Client: The target is a type II toxin-antitoxin system RelE/ParE family toxin from Coriobacteriaceae.

Target sequence: MARAPGAATHGAVSMWRWEIIEDAARDLGDIWDYVYSYSGDEGYADTPLDSLEKLFDTICRNPYAHAVYQFPRGYTPLHEYRSANYGRYKAFYRTDKEREVVLIYRVRHIVSDFTRAAL

Starting nanobody: EVQLVESGGGLVQPGGSLRLSCAASGFEVISHDMAWFRQAPGKEREFVAESTKRRIPVYGASVVGRFTMSRDDSKNTVYLQMNSLRAEDTAVYYCAADNRLPGSPDPEYWGQGTLVTVSS

The two are predicted to dock like this:
């Protein structure tokens, strides 16, 4: 009993992946440096980065679950961004549906002025 | 002896694609931050892409969405897939590697570069 070659496999899961922009990489580095400056411990400094990577993975499981971020009146961002929080940090991201990629543009402390993030 | 050897550069029309390769010897790519930089005539060297030791994919804003970096640890090689090429992408492209602590200002090892020309 032969099956037709190339029959579509139902249940194939399309997994989005994430990429970060150079500015977001600097933000992550700044977070690492800050935690290291008061802890003196590389492992402790790695912890928030590990957690943020898990947040990015979570975003990839449902990229549209998080709301479009509404900037203050009078500020026009470069792009429309969605945002997601982890602890005291907020990640700003966009989606590339054609490539199924979440693009992380910035990671900022939640009390910072996001209009100064060059978004 | 550490060596990084780029290949795959050439002449391509705008909107075209190229795939660059960087074969490493003298160290294991699996244990290093691997990156691509480029330098256009008369300009400063510019960051293009990085795959960190943690496999975090990082891109410059001017190339994100168009370029994709990847690794093949079994071949000790990294790649840069360049799509939707534009005239401003014309440059010598360099592969680079670093195994030092985060925050090091310059990569430790560099290739000799491969020329990419985007012209109609």
């Amino acid at each position: 009993m032969a099956r037709a070659p190339g029959a579509a496999t139902h249940g194939a899961v399309s997994m989005w992946r994430w990429e970060i922009i150079e500015d977001a990489a600097r933000d992550l580095g700044d977070i690492w440096d800050y935690v290291y400056s008061y802890s003196g411990d590389e492992g402790y400094a790695d912890t928030p980065l590990d957690s943020l990577e898990k947040l990015f993975d979570t975003i990839c499981r449902n990229p549209y679950a998080h709301a479009v971020y509404q900037f203050p009146r009078g500020y026009t961002p470069l792009h429309e961004y969605r945002s997601a929080n982890y602890g005291r940090y907020k990640a700003f991201y966009r989606t590339d549906k054609e490539r199924e990629v979440v693009l992380i543009y910035r990671v900022r402390h939640i009390v910072s002025d996001f209009t100064r993030a060059a978004l | 002896e550490v060596q990084l050897v780029e290949s795959g550069g050439g002449l391509v029309q705008p909107g075209g694609s190229l795939r660059l390769s960087c074969a490493a010897s003298g160290f294991e790519v699996i244990s290093h931050d691997m990156a691509w930089f480029r330098q256009a005539p008369g300009k400063e060297r510019e960051f293009v892409a990085e795959s960190t030791k943690r496999r975090i994919p990082v891109y410059g804003a001017s190339v994100v969405g168009r370029f994709t970096m990847s690794r093949d640890d079994s071949k000790n090689t990294v790649y840069l897939q360049m799509n939707s090429l534009r005239a401003e992408d014309t440059a010598v492209y360099y592969c680079a590697a670093d195994n030092r602590l985060p925050g090091s200002p310059d990569p430790e090892y560099w290739g000799q570069g491969t020329l990419v020309t985007v012209s109609s």

Consultant: All structures and binding changes here are computed, not measured.

Client: Numbering each chain sequentially, the first step gives the binder methionine in place of Ile56 and threonine in place of Ser104. What happens?

Consultant: Ile56, in CDR2, lies against the target's Trp18, Ile20 and Glu53; Ser104, in CDR3, has no lasting contact. The pair is predicted to improve binding and becomes the incumbent. Met56 keeps those neighbours and adds the target's Leu28, while Thr104 stays clear. Methionine's longer reach may help, though the edits come together.

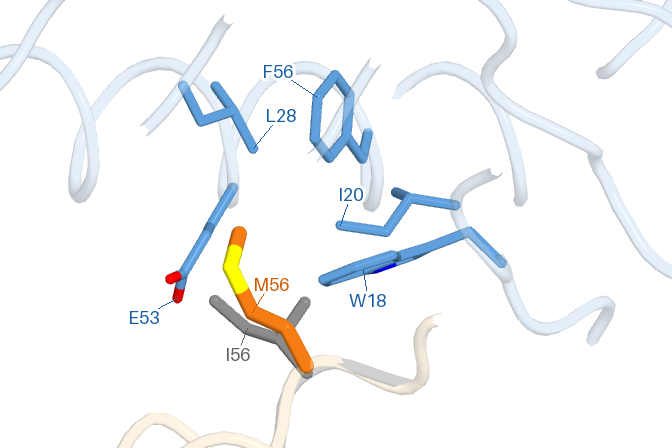
Methionine in place of Ile56 near target Trp18, Ile20, Leu28 and Glu53, with old side chains gray, new ones orange and target residues blue. Here and below, any dashes link polar atoms that lie close in one sampled model; some don't hold up in repeat predictions, and the text doesn't count them.

Client: What about leucine in place of Pro57 and serine in place of Asp98?

Consultant: Pro57 touches the target's Trp18 and Glu19 and hydrogen-bonds to Ile20, backbone to backbone. Asp98, in CDR3, has no regular partner. The variant ranks higher, so both edits carry forward. Leu57 keeps only the backbone bond and Ser98 gains nothing, so the contacts leave the improvement unexplained.

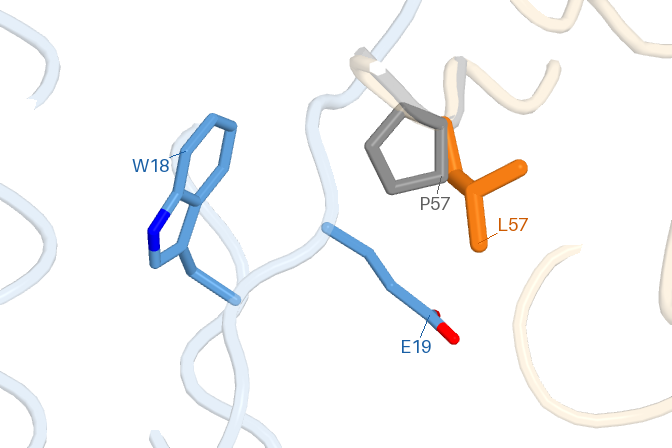
Leucine in place of Pro57, beside target Trp18 and Glu19.

Client: And serine in place of Leu101, with threonine in place of Pro102?

Consultant: Both CDR3 residues rest on the target's Trp32. Predicted binding is essentially unchanged, and the incumbent stays. Ser101 only grazes the target's Trp32 and Glu42, and Thr102 its Trp32 and Asp33, suggesting that the original packing contributes little.

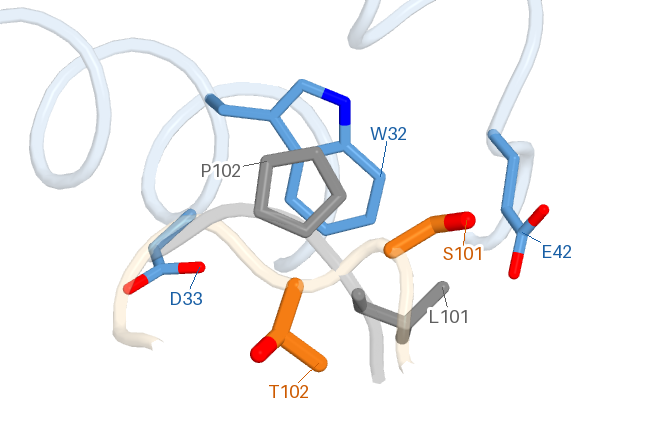
Serine in place of Leu101 and threonine in place of Pro102, near target Trp32, Asp33 and Glu42.

Client: Suppose we put threonine in place of Val58, leucine in place of Tyr59 and threonine in place of Leu101?

Consultant: Val58 sits against the target's Ile20 and Ala25. Tyr59 lies on its Glu19 and makes backbone hydrogen bonds with Ile20 and Glu22, while Leu101 meets Trp32. This step ranks far lower. All those contacts persist, so the cause is unclear; a hydroxyl in a nonpolar spot or the missing ring could be costly.

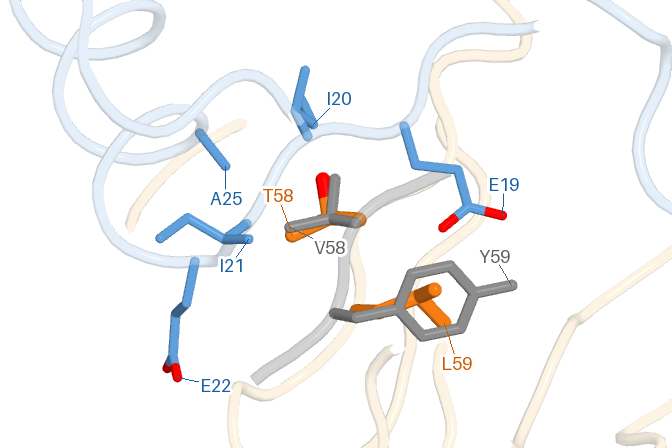
Threonine in place of Val58 and leucine in place of Tyr59, along target Glu19 to Glu22 and Ala25.

Client: How about isoleucine in place of Val58, methionine in place of Tyr59 and serine in place of Gly103?

Consultant: The first two line the target's strand around Ile20, and Gly103 brushes its Gly29. Together the edits are predicted to impair binding. Ile58 keeps the target's Ala25 but loses Ile20, Met59 retains tyrosine's contacts, Ser103 skims Asp33, and binder Leu57 now touches Glu19. Poorer packing at 58 or the lost ring may be responsible.

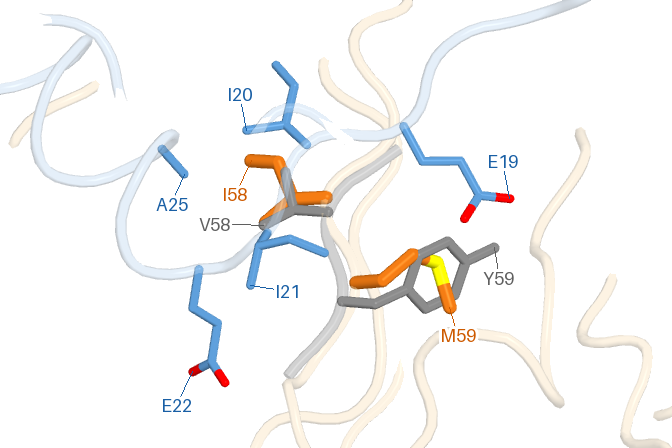
Isoleucine in place of Val58 and methionine in place of Tyr59, along target Glu19 to Glu22 and Ala25.

Client: What does glycine in place of Arg54 do, alongside arginine in place of Leu101?

Consultant: Arg54, in CDR2, forms salt bridges with the target's Asp46, Asp50 and Glu53 and leans on Leu49; Leu101 touches Trp32. The variant is predicted to bind worse. Gly54 makes no lasting contact, and Arg101 hardly reaches Trp32. Removing the positive charge from that acidic helix is the likelier cause.

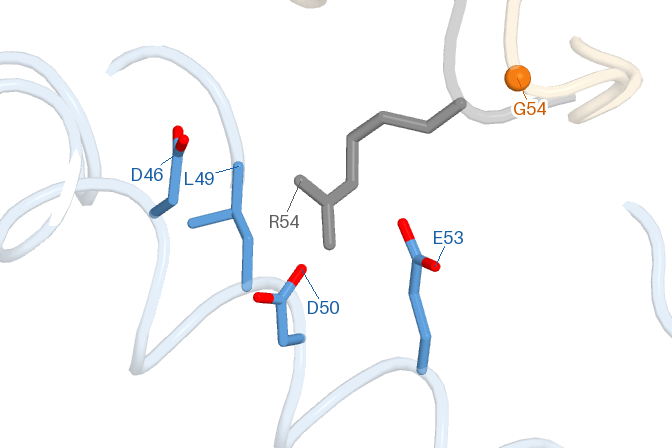
Glycine in place of Arg54, facing target Asp46, Leu49, Asp50 and Glu53.

Client: Now glutamate in place of Val58, arginine in place of Tyr59 and leucine in place of Pro102?

Consultant: Val58 covers the target's Ile20 and Ala25, Tyr59 pairs with its strand, and Pro102 rests on Trp32. The combination ranks far lower. No reliable binding arrangement emerges, so new contacts are unknown. Burying a charge at 58 could plausibly be disruptive.

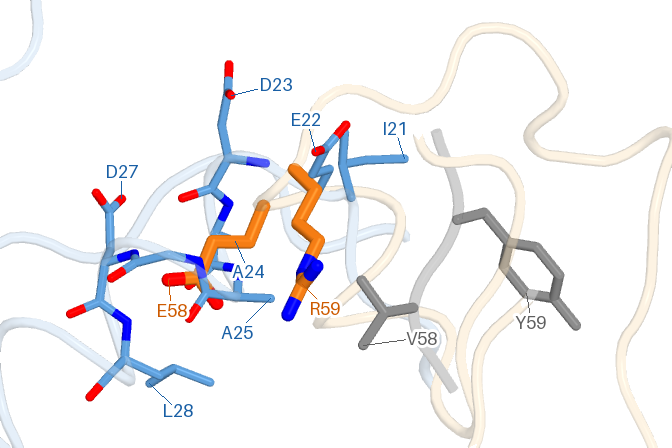
Glutamate in place of Val58 and arginine in place of Tyr59, overlaid on the earlier design's pose near target Ile21 to Leu28.

Client: And tyrosine in place of Arg54, with isoleucine in place of Leu101?

Consultant: Arg54 engages the target's acidic helix, and Leu101 its Trp32. These edits are predicted to impair binding severely, and the nanobody's placement becomes uncertain. Tyrosine cannot supply arginine's salt bridges, which probably contributes.

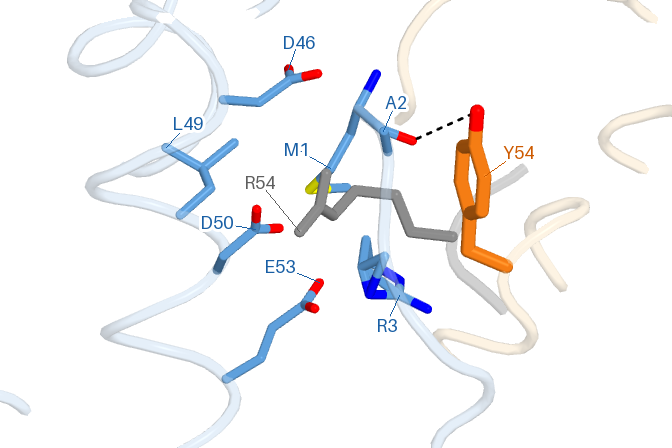
Tyrosine in place of Arg54, with target Asp46, Leu49, Asp50 and Glu53 among the residues drawn.

Client: What of isoleucine in place of Leu57 and histidine in place of Tyr59?

Consultant: Both old residues bond to the backbone of the target's Ile20, and Tyr59 also meets Glu19 and Glu22. This pair is predicted to bind much worse. The modelled complex is too uncertain to explain why, though branching near the backbone or a smaller, more polar ring might disturb the pairing.

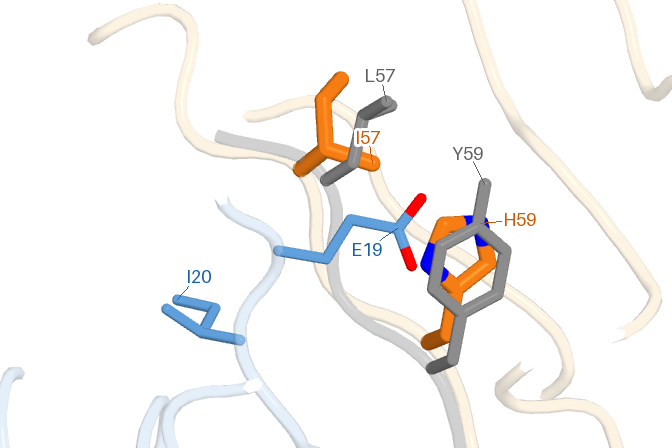
Isoleucine in place of Leu57 and histidine in place of Tyr59, beside target Glu19 and Ile20.

Client: Then aspartate in place of Ser31 and valine in place of Gly103?

Consultant: Ser31, in CDR1, has no consistent partner, and Gly103 just skims the target's Gly29. The variant ranks about level, so neither edit is kept. Asp31 stays out of contact, while Val103 reaches the target's Ala25, apparently to little effect.

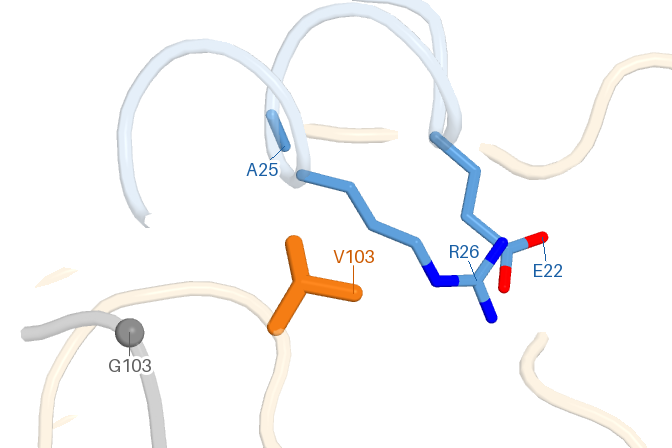
Valine in place of Gly103 near target Glu22, Ala25 and Arg26, with the old binder overlaid on the new pose.

Client: What about phenylalanine in place of Leu101, valine in place of Gly103 and alanine in place of Pro107?

Consultant: Within CDR3, Leu101 touches the target's Trp32, Gly103 grazes its Gly29, and Pro107 has no regular contact. The trio is predicted to bind better and becomes the incumbent. Phe101 settles against the target's Ala25, Leu28 and Gly29, and binder Pro102 now meets Ala25. Val103 and Ala107 make no lasting contact, while Arg54 lets go of Leu49 and Met56 of Leu28. Small helix residues may leave room for a flat ring, although phenylalanine's share is not isolated.

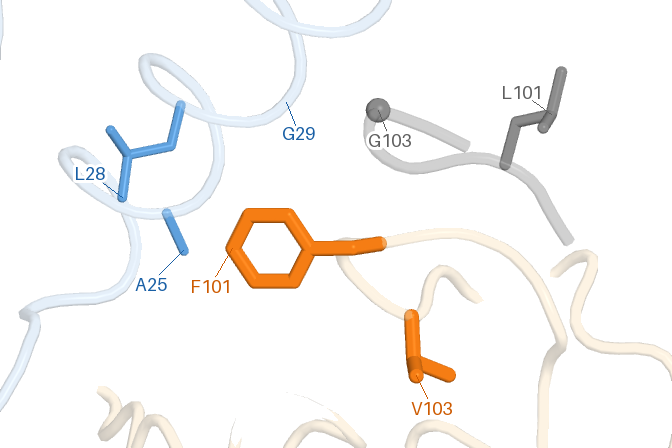
Phenylalanine in place of Leu101 and valine in place of Gly103 near target Ala25, Leu28 and Gly29, with the old binder overlaid on the new pose.

Client: How do threonine in place of Arg54 and arginine in place of Tyr59 fare?

Consultant: Arg54 now bridges to the target's Asp50 and Glu53, and Tyr59 still lies on Glu19. The step ranks far lower. Thr54 loses hold of the target. Arg59 keeps the backbone bonds and gains a salt bridge with Glu19, but approaches the target's Arg17 and Arg99. Met56 also loses Glu53, and Phe101 loses Gly29. Repulsion and the missing bridges probably outweigh the new one.

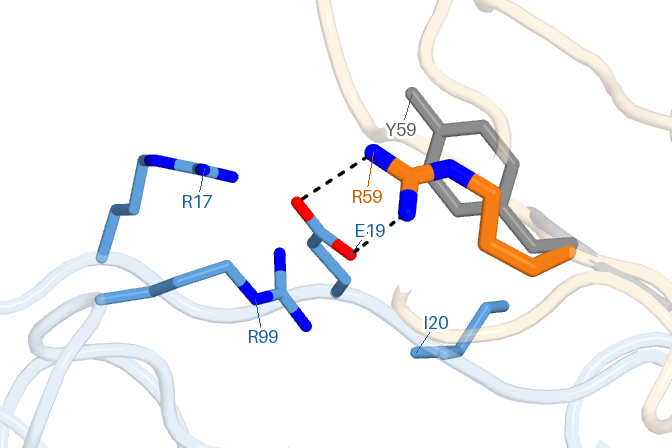
Arginine in place of Tyr59, among target Arg17, Glu19, Ile20 and Arg99.

Client: And histidine in place of Arg54, phenylalanine in place of Leu57 and threonine in place of Val58?

Consultant: The old residues provide the salt bridges, a backbone bond to the target's Ile20, and packing against Ile20 and Ala25, respectively. The edits are predicted to impair binding greatly, leaving no dependable geometry to inspect. Histidine, shorter and mostly neutral, is probably a poor substitute for arginine, but any of the edits could contribute.

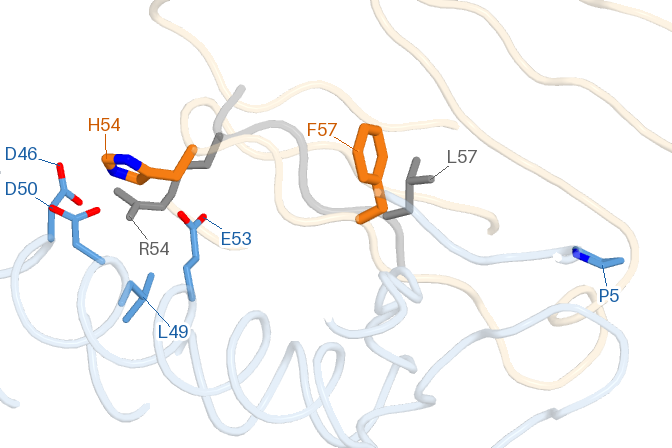
Histidine in place of Arg54 and phenylalanine in place of Leu57, with target Pro5, Asp46, Leu49, Asp50 and Glu53.

Client: What if we use tyrosine in place of Leu57 and phenylalanine in place of Tyr59?

Consultant: Both positions pair with the target's backbone, and Tyr59 also covers its Glu19. Predicted binding holds about steady, and the incumbent remains. Those contacts survive, though Phe101 loses the target's Gly29. The hydroxyl at 59 seems dispensable, and 57 appears to have room for a ring.

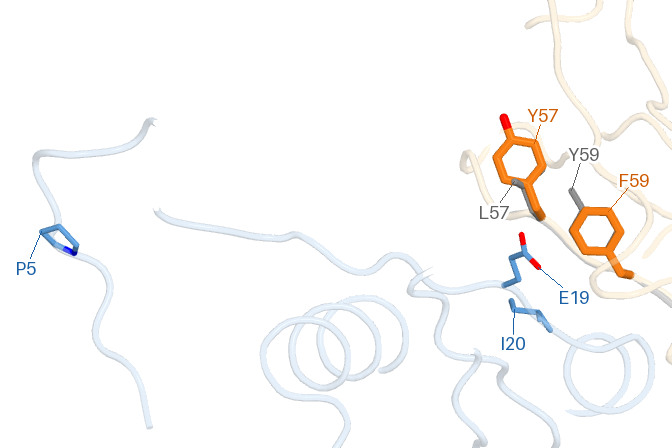
Tyrosine in place of Leu57 and phenylalanine in place of Tyr59, near target Pro5, Glu19 and Ile20.

Client: How about leucine in place of Val58 and tyrosine in place of Phe101?

Consultant: Val58 touches the target's Ile20 and Ala25, and Phe101 its Ala25, Leu28 and Gly29. The variant is predicted to bind far worse. Both replacements keep those neighbours, and Tyr101 adds a hydrogen bond to Ala25's backbone, while Pro102 loses Ala25. Crowding there is possible, but the contacts hardly explain so large a drop.

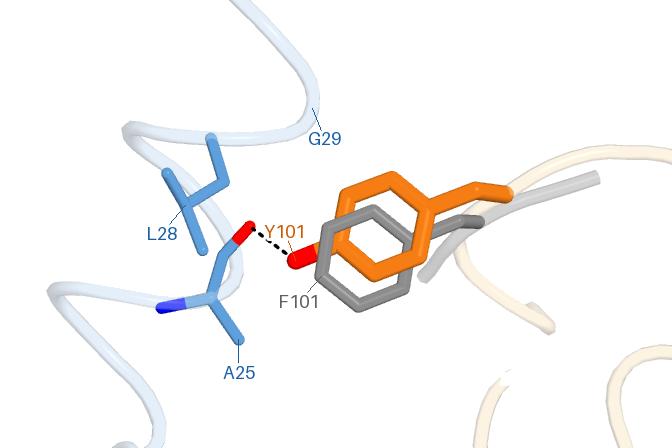
Tyrosine in place of Phe101, against target Ala25, Leu28 and Gly29.

Client: And isoleucine in place of Val58, with lysine in place of Arg100?

Consultant: Val58 sits on the target's Ile20 and Ala25, while Arg100, in CDR3, only brushes its Asp33. The pair ranks about the same and is not kept. Ile58 preserves valine's contacts, and Lys100 lies against the target's Trp32 and forms a salt bridge with Asp33. Isoleucine seems tolerable here, and the added contacts bring no evident net gain.

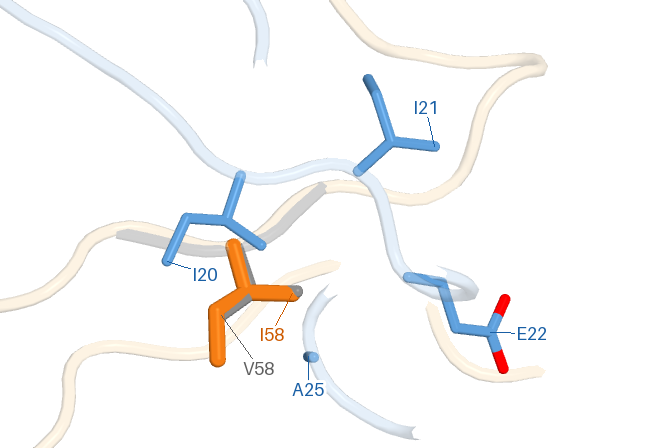
Isoleucine in place of Val58, beside target Ile20, Ile21, Glu22 and Ala25.

Client: Which design comes out best overall?

Consultant: The incumbent carrying Met56, Leu57, Ser98, Phe101, Val103, Thr104 and Ala107. It is predicted to bind far better than the starting nanobody, with a confidently modelled interface.

Final sequence: EVQLVESGGGLVQPGGSLRLSCAASGFEVISHDMAWFRQAPGKEREFVAESTKRRMLVYGASVVGRFTMSRDDSKNTVYLQMNSLRAEDTAVYYCAASNRFPVTPDAEYWGQGTLVTVSS

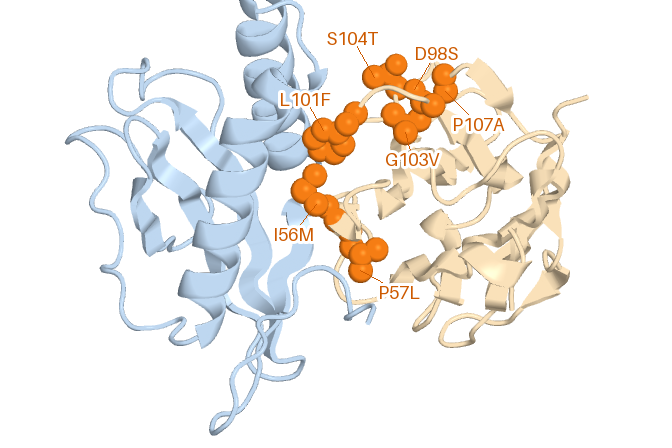
The final complex, with the target pale blue, the binder pale orange and side chains that differ from the start as orange spheres.

Client: So what does this target want from a binder?

Consultant: The predictions favor backbone pairing from binder positions 57 and 59 to the target's Ile20 and Glu22. Leucine or tyrosine suits 57, tyrosine or phenylalanine suits 59, and valine, or possibly isoleucine, fits 58 against Ile20 and Ala25. They also favor arginine at 54 for the target's Asp50 and Glu53, methionine at 56 beside Trp18, and phenylalanine at 101 against Ala25, Leu28 and Gly29, with Pro102 alongside. The framework's Phe47 and Val64, never edited, cover the target's Glu22, Ile21 and Leu103.

Since edits always come in combination, individual roles remain inferences. With that caveat, the predictions disfavor replacing Arg54, putting polar or charged residues at 58, giving 59 anything tried besides tyrosine or phenylalanine, and combining Leu58 with Tyr101.